# Design review: a minibinder for small ribosomal subunit protein uS11

The target was small ribosomal subunit protein uS11.

Target sequence: MAKPAARPRKKVKKTVVDGIAHIHASFNNTIVTITDRQGNALSWATSGGSGFRGSRKSTPFAAQIAAERAGQAALEYGLKNLDVNVKGPGPGRESAVRALNSCGYKIASITDVTPIPHNGCRPPKKRRV

Starting binder: QFDEPEEESDRIMLIYVKAIDGTIEAKQYLLDNIDYYVPDEMPEMKQILIESLEEDIAIERNQ

The predicted pose of the binder on its target:
Amino acid sequence: MAKPAARPRKKVKKTVVDGIAHIHASFNNTIVTITDRQGNALSWATSGGSGFRGSRKSTPFAAQIAAERAGQAALEYGLKNLDVNVKGPGPGRESAVRALNSCGYKIASITDVTPIPHNGCRPPKKRRV
Amino acid sequence: QFDEPEEESDRIMLIYVKAIDGTIEAKQYLLDNIDYYVPDEMPEMKQILIESLEEDIAIERNQ
């Protein structure tokens, strides 16, 4: 299946040893983006793009699959070490990190940047009145 | 901005990641201008990013 691809060299196989995994676990989707330290995206996947639909896009299993797809695609660059930035309230954060670890990456750090509300402030109703 | 689709999606995801890690104002700016940054040829990607930005902004404002 050869084709004459006159593509500007884009994703030439090169070694990227250290990278950053950006996991955003929203209510409707889990978005996993793997970049190098210069900010060039190496791979990305979403749970929606992985065949999940509706509320199933925001499950721990959907997050696992998205992270697996992005992580396995990035292995072709020789990626070994990941810093993980996790954001969003979605239920799949731990599953996504675990999936990256299962791909063989060494998770150097995990930073949770989600501004998660505590039970102390609930607009507009805090209790029944 | 007239690039291969794969390279274009990589740039869009980087812009998104920078916005989602940034201020509410940066997120709102990207959301307000999403049609400029994400072409109509990528409607599923655009919708995913819109929903993600809207949700994150709402969470931050509701803290």

Every structure and outcome here came from computation, not from measurement.

## Along binder helices 1 and 3

For the mutant combining E6L and L49P, predicted affinity was far below that of the starting binder. Binder E6 had formed a salt bridge with target K11, while binder L49 had grazed target I31. The mutant could not be placed reliably. Proline may have disrupted helix 3, but its effect was inseparable from the loss of the glutamate.

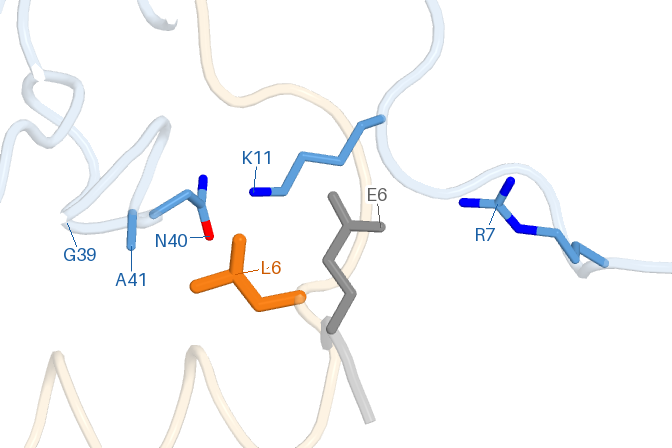
E6L overlaid on the earlier pose near target K11 and A41, with the old side chain gray, the new one orange and target residues blue. Dashes in these pictures mark polar contacts in a single prediction; the text goes by what most predictions agree on, which may be fewer bonds.

As a variant of the working design, still the starting sequence, D10N with E55L was a weaker predicted binder. Binder D10 had paired with target K11 and rested on A41; binder E55 had lain against target S26 and F27, hydrogen bonding to the latter's backbone. Either polar contact could have mattered, and no dependable pose emerged to distinguish them.

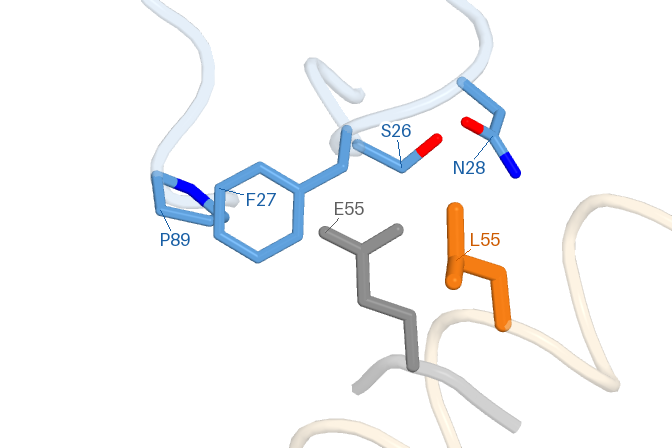
E55L beside target S26, F27, N28 and P89.

Modelling suggested that I20D severely hindered recognition of the target. Binder I20, in helix 1, had leaned on target H24 and made a backbone hydrogen bond with target K87. The mutant's placement was uncertain, but a short, charged side chain probably suited this packing site poorly, since burying a carboxylate strips away its water.

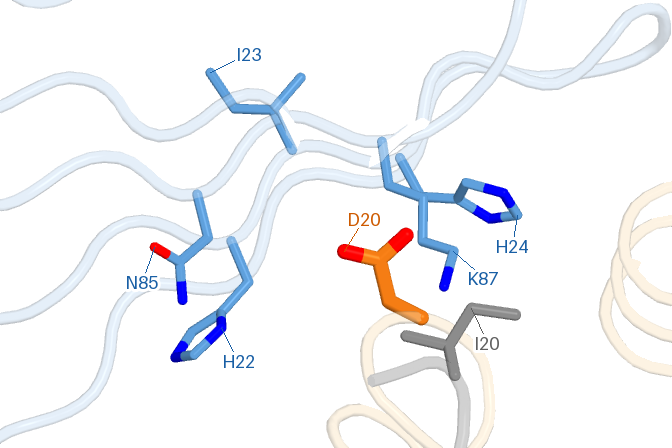
I20D overlaid on the earlier pose, near target H22, H24 and K87.

## The far end of helix 3

In the D56F mutant, the binder's predicted hold on the target was stronger. Aspartate had offered a salt bridge to target K87, whereas phenylalanine spread across target H24, A25, S26, K87 and G88. The pose shifted, bringing binder V17 and D21 to target H24, and binder I59 to target F27. Binder S9 lost its packing against target W44, and binder S52 and E55 lost hydrogen bonds to target H24 and F27, respectively. Broader packing apparently outweighed those losses, and D56F entered the working design.

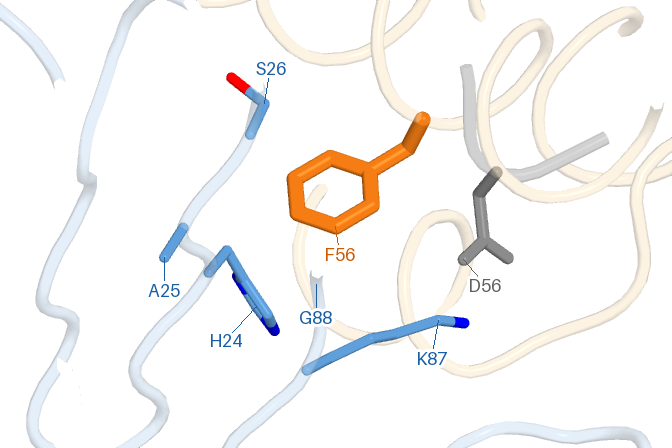
D56F among target H24, A25, S26, K87 and G88.

For mutant Q63W, predicted affinity was essentially flat. The binder's terminal glutamine had only brushed target P117, while tryptophan lay against target I116 and R122. The added contact brought no clear benefit, perhaps because chain ends tend to be mobile, and Q63 stayed.

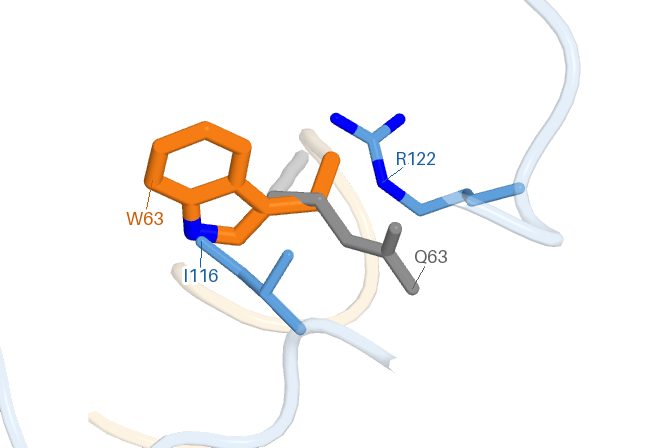
Q63W near target I116 and R122, with the old binder overlaid on the new pose.

## The target-facing side of helix 1

Relative to the working design, D10N with I20E was predicted to bind far more weakly. Binder D10 had rested on target A41 and binder I20 on target H24; the mutant had no trustworthy pose. The resemblance to I20D suggested that negative charge at position 20 was the problem, although I20E was not tested alone.

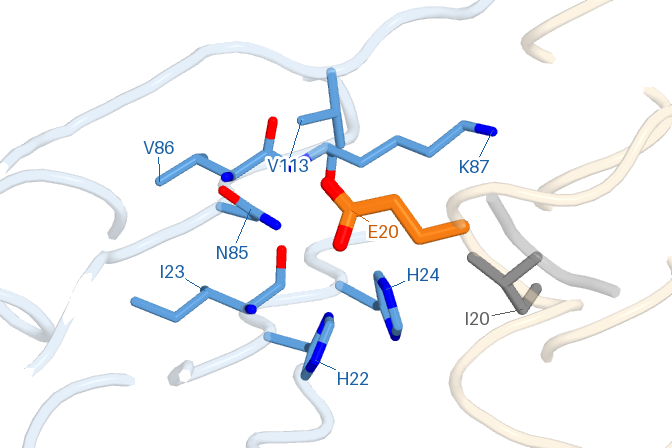
I20E overlaid on the earlier pose, near target H22, H24 and K87.

The model suggested that D10N with L14A enhanced recognition. Binder N10 kept the contact with target A41 and added a hydrogen bond to the backbone of target L42, a task well suited to an amide. Binder L14 had pressed against target G39, whereas alanine only skimmed G39 and A41. Binder S9 also regained its packing against target W44. The new bond, the reduced bulk or both may have helped, and both substitutions were carried forward.

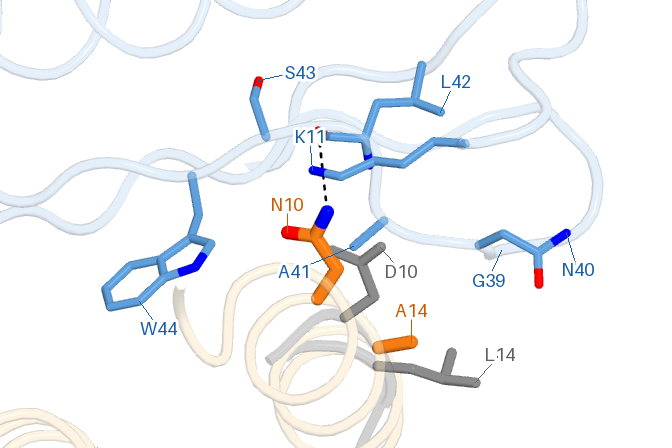
D10N and L14A alongside target G39, A41, L42 and W44.

## Beside target P89

In the I59M mutant, the binder's modelled hold was about the same. Isoleucine in helix 3 had touched target F27 and P89, and methionine kept only P89. Binder I20 gained packing against target K87 while binder F56 lost it against target A25. These changes may have offset one another, and the substitution was set aside.

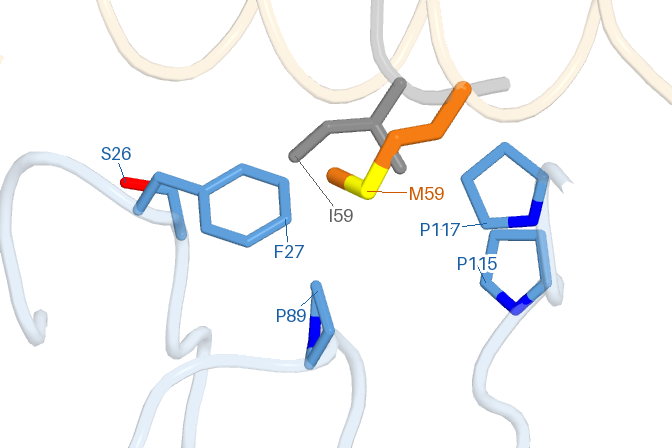
I59M near target F27, P89 and P115.

As a variant of the working design, K18R with I59F was a stronger predicted binder. Binder position 18, in helix 1, made no lasting target contact as either lysine or arginine. Binder F59 kept target P89 and exchanged F27 for T114. Aromatic rings often sit well against proline, making I59F the likelier contributor, though neither substitution was isolated. Both were kept.

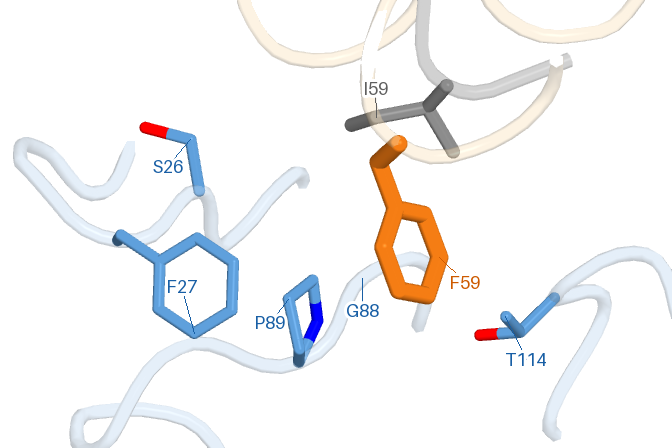
I59F among target F27, G88, P89 and T114.

## Around target W44 and I31

Predicted affinity stayed roughly level for mutant S9V. Serine in helix 1 had both hydrogen bonded to and rested against target W44, while valine retained only the packing. Its nonpolar surface may have compensated for the missing bond. The working design kept S9.

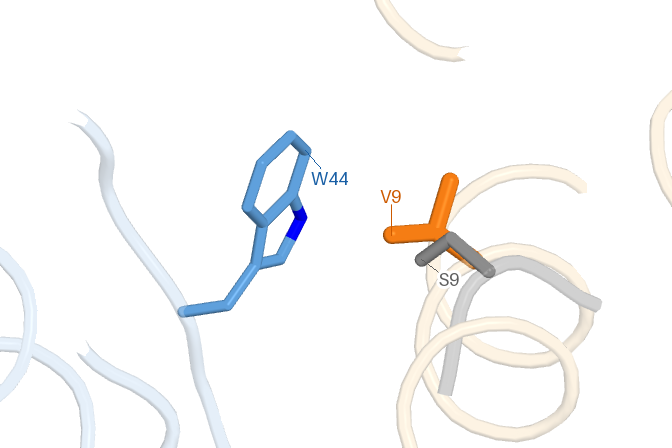
S9V against target W44.

Combining S9V with N10L gave a binder predicted to be about as effective as the working design. Valine again lay against target W44, while leucine gave up the backbone hydrogen bond and covered target A41, L42 and S43. This stretch seemed to accept nonpolar contact in place of hydrogen bonds without rewarding it, and neither substitution was retained.

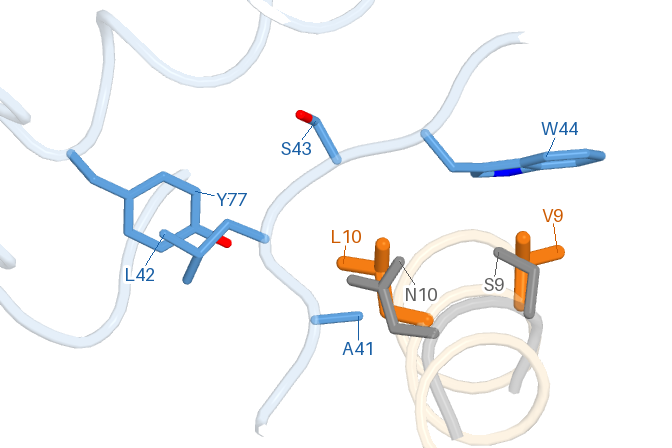
S9V and N10L beside target A41, L42, S43 and W44.

Modelling indicated that E4Y improved recognition. Glutamate in the binder's N-terminal loop had no persistent partner, and tyrosine itself only grazed target W44. However, binder Q1 now hydrogen bonded to the backbone of target W44 and T46 and settled against A45. The benefit was plausibly indirect, through a repositioned loop, and E4Y joined the working design.

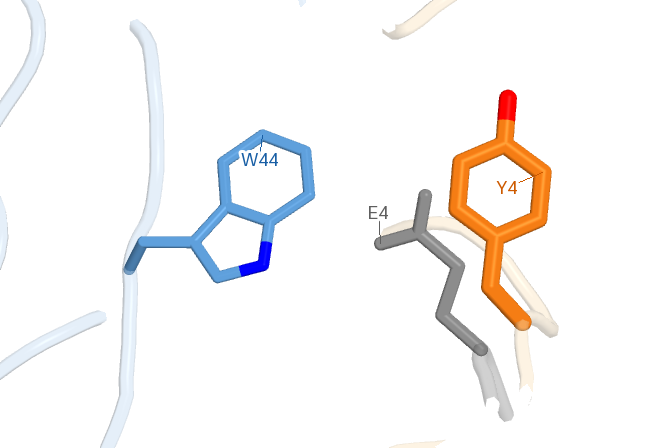
E4Y near target W44.

In the mutant carrying P5R and L49E, the predicted hold was much weaker. Binder P5, in the loop, had made no regular target contact, and binder L49, in helix 3, had scarcely reached target I31. With no reliable new pose, the contacts did not explain the drop. Losing a rigid proline or charging a nonpolar helix position might have disturbed the binder's own shape. Both substitutions were dropped.

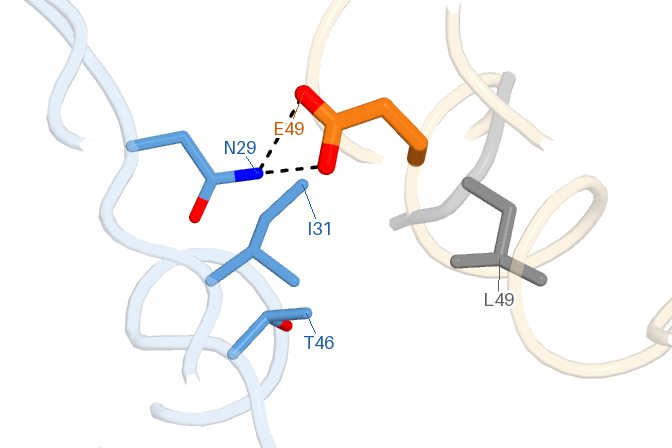
L49E near target N29, I31 and T46.

## Target K87 and the binder's termini

For mutant E60D, computed affinity was about level. The shorter acid in helix 3 preserved both the salt bridge to target K87 and the contact with target P115, while binder F59 picked up target G88. Either length apparently served, and E60 remained.

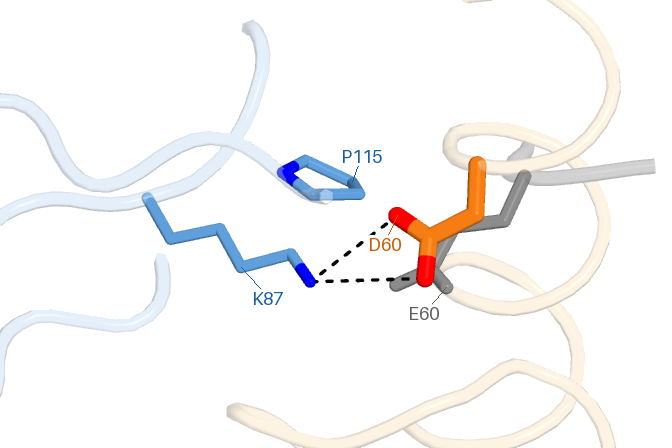
E60D with target K87 and P115.

As a variant of the working design, K27Q was predicted to bind about equally well. Binder K27, in helix 2, had placed a positive charge near target K87, which the neutral glutamine hardly contacted. Any repulsion was probably mild, and the substitution was not adopted.

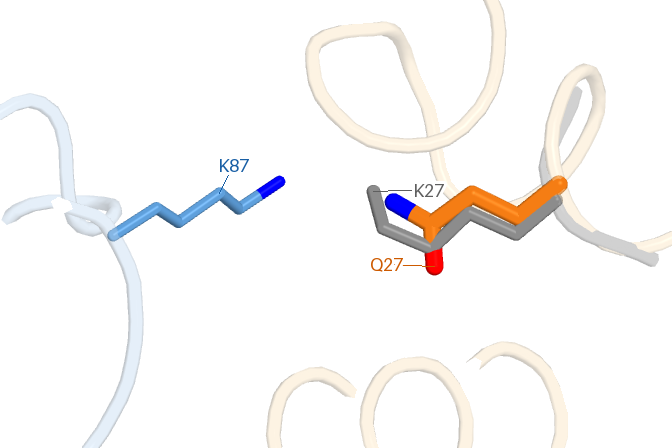
K27Q near target K87.

The model suggested that E60S with Q63R greatly hindered recognition. Binder S60 lost the salt bridge to target K87 and most of the contact with P115. Binder R63 kept target P117 and added H118. Losing the acid was the more evident explanation, though arginine's added positive charge could also have contributed. Neither was kept.

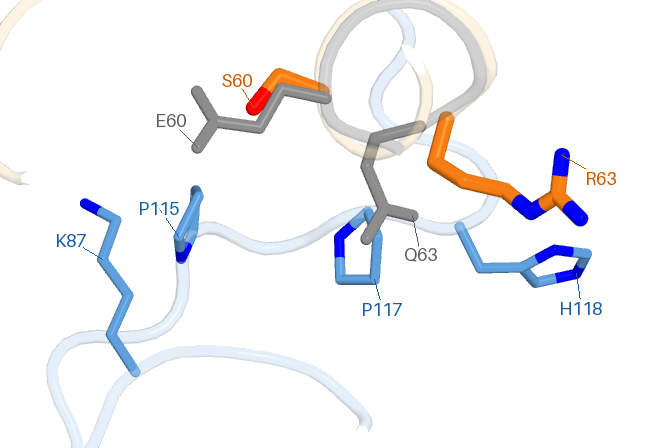
E60S and Q63R near target K87, P115, P117 and H118.

With Q1V and N10R together, the binder's predicted hold was far weaker. Binder Q1 had hydrogen bonded to the backbone of target W44 and T46 and lain against A45 and G49; valine merely brushed target G49 and R69. Binder R10 touched target A41 and L42 without asparagine's backbone bond. Binder S9 also lost its hydrogen bond to target W44, although binder E6 no longer sat near the like-charged target E76. The lost bonds probably drove the decline, but neither substitution could be singled out, and both were discarded.

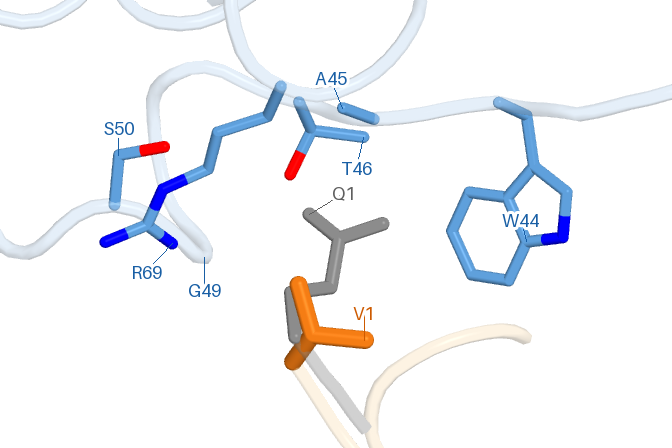
Q1V near target W44, A45, T46, G49 and R69.

## The interface as a whole

The best design carried E4Y, D10N, L14A, K18R, D56F and I59F. It was predicted to bind far better than the start, with a confidently modelled interface.

Final binder: QFDYPEEESNRIMAIYVRAIDGTIEAKQYLLDNIDYYVPDEMPEMKQILIESLEEFIAFERNQ

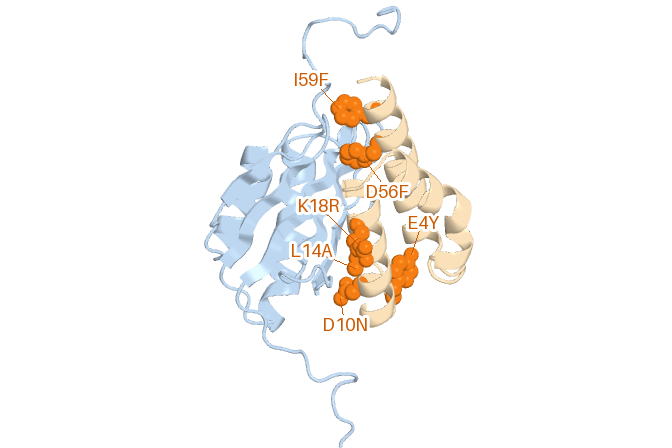
The final complex, with the target pale blue, the binder pale orange and side chains that differ from the start as orange spheres.

The predictions favored nonpolar packing across the target's strands. Binder M13, Y16, V17, I20, M45 and I48 covered the surface formed by target H22, H24, I31, T33, W44 and T46, although only I20 was varied. An aromatic ring at binder position 56 had direct support, and another at 59, against target P89, had support from a paired mutant.

Around that center, they favored an acid at binder position 60 facing target K87, and side chains able to hydrogen bond to the target's backbone, probably binder Q1 and E55. Tyrosine at 4 appeared to help seat the N-terminal loop. Binder position 9 accepted serine or valine, and position 10 asparagine or, alongside V9, leucine. Tryptophan at 63 and a neutral residue at 27 offered no clear gain.

The predictions argued most directly against an acid at binder position 20. Paired mutants also cautioned against proline or glutamate at 49, removing the charge at 60, and nonpolar replacements for Q1 or E55.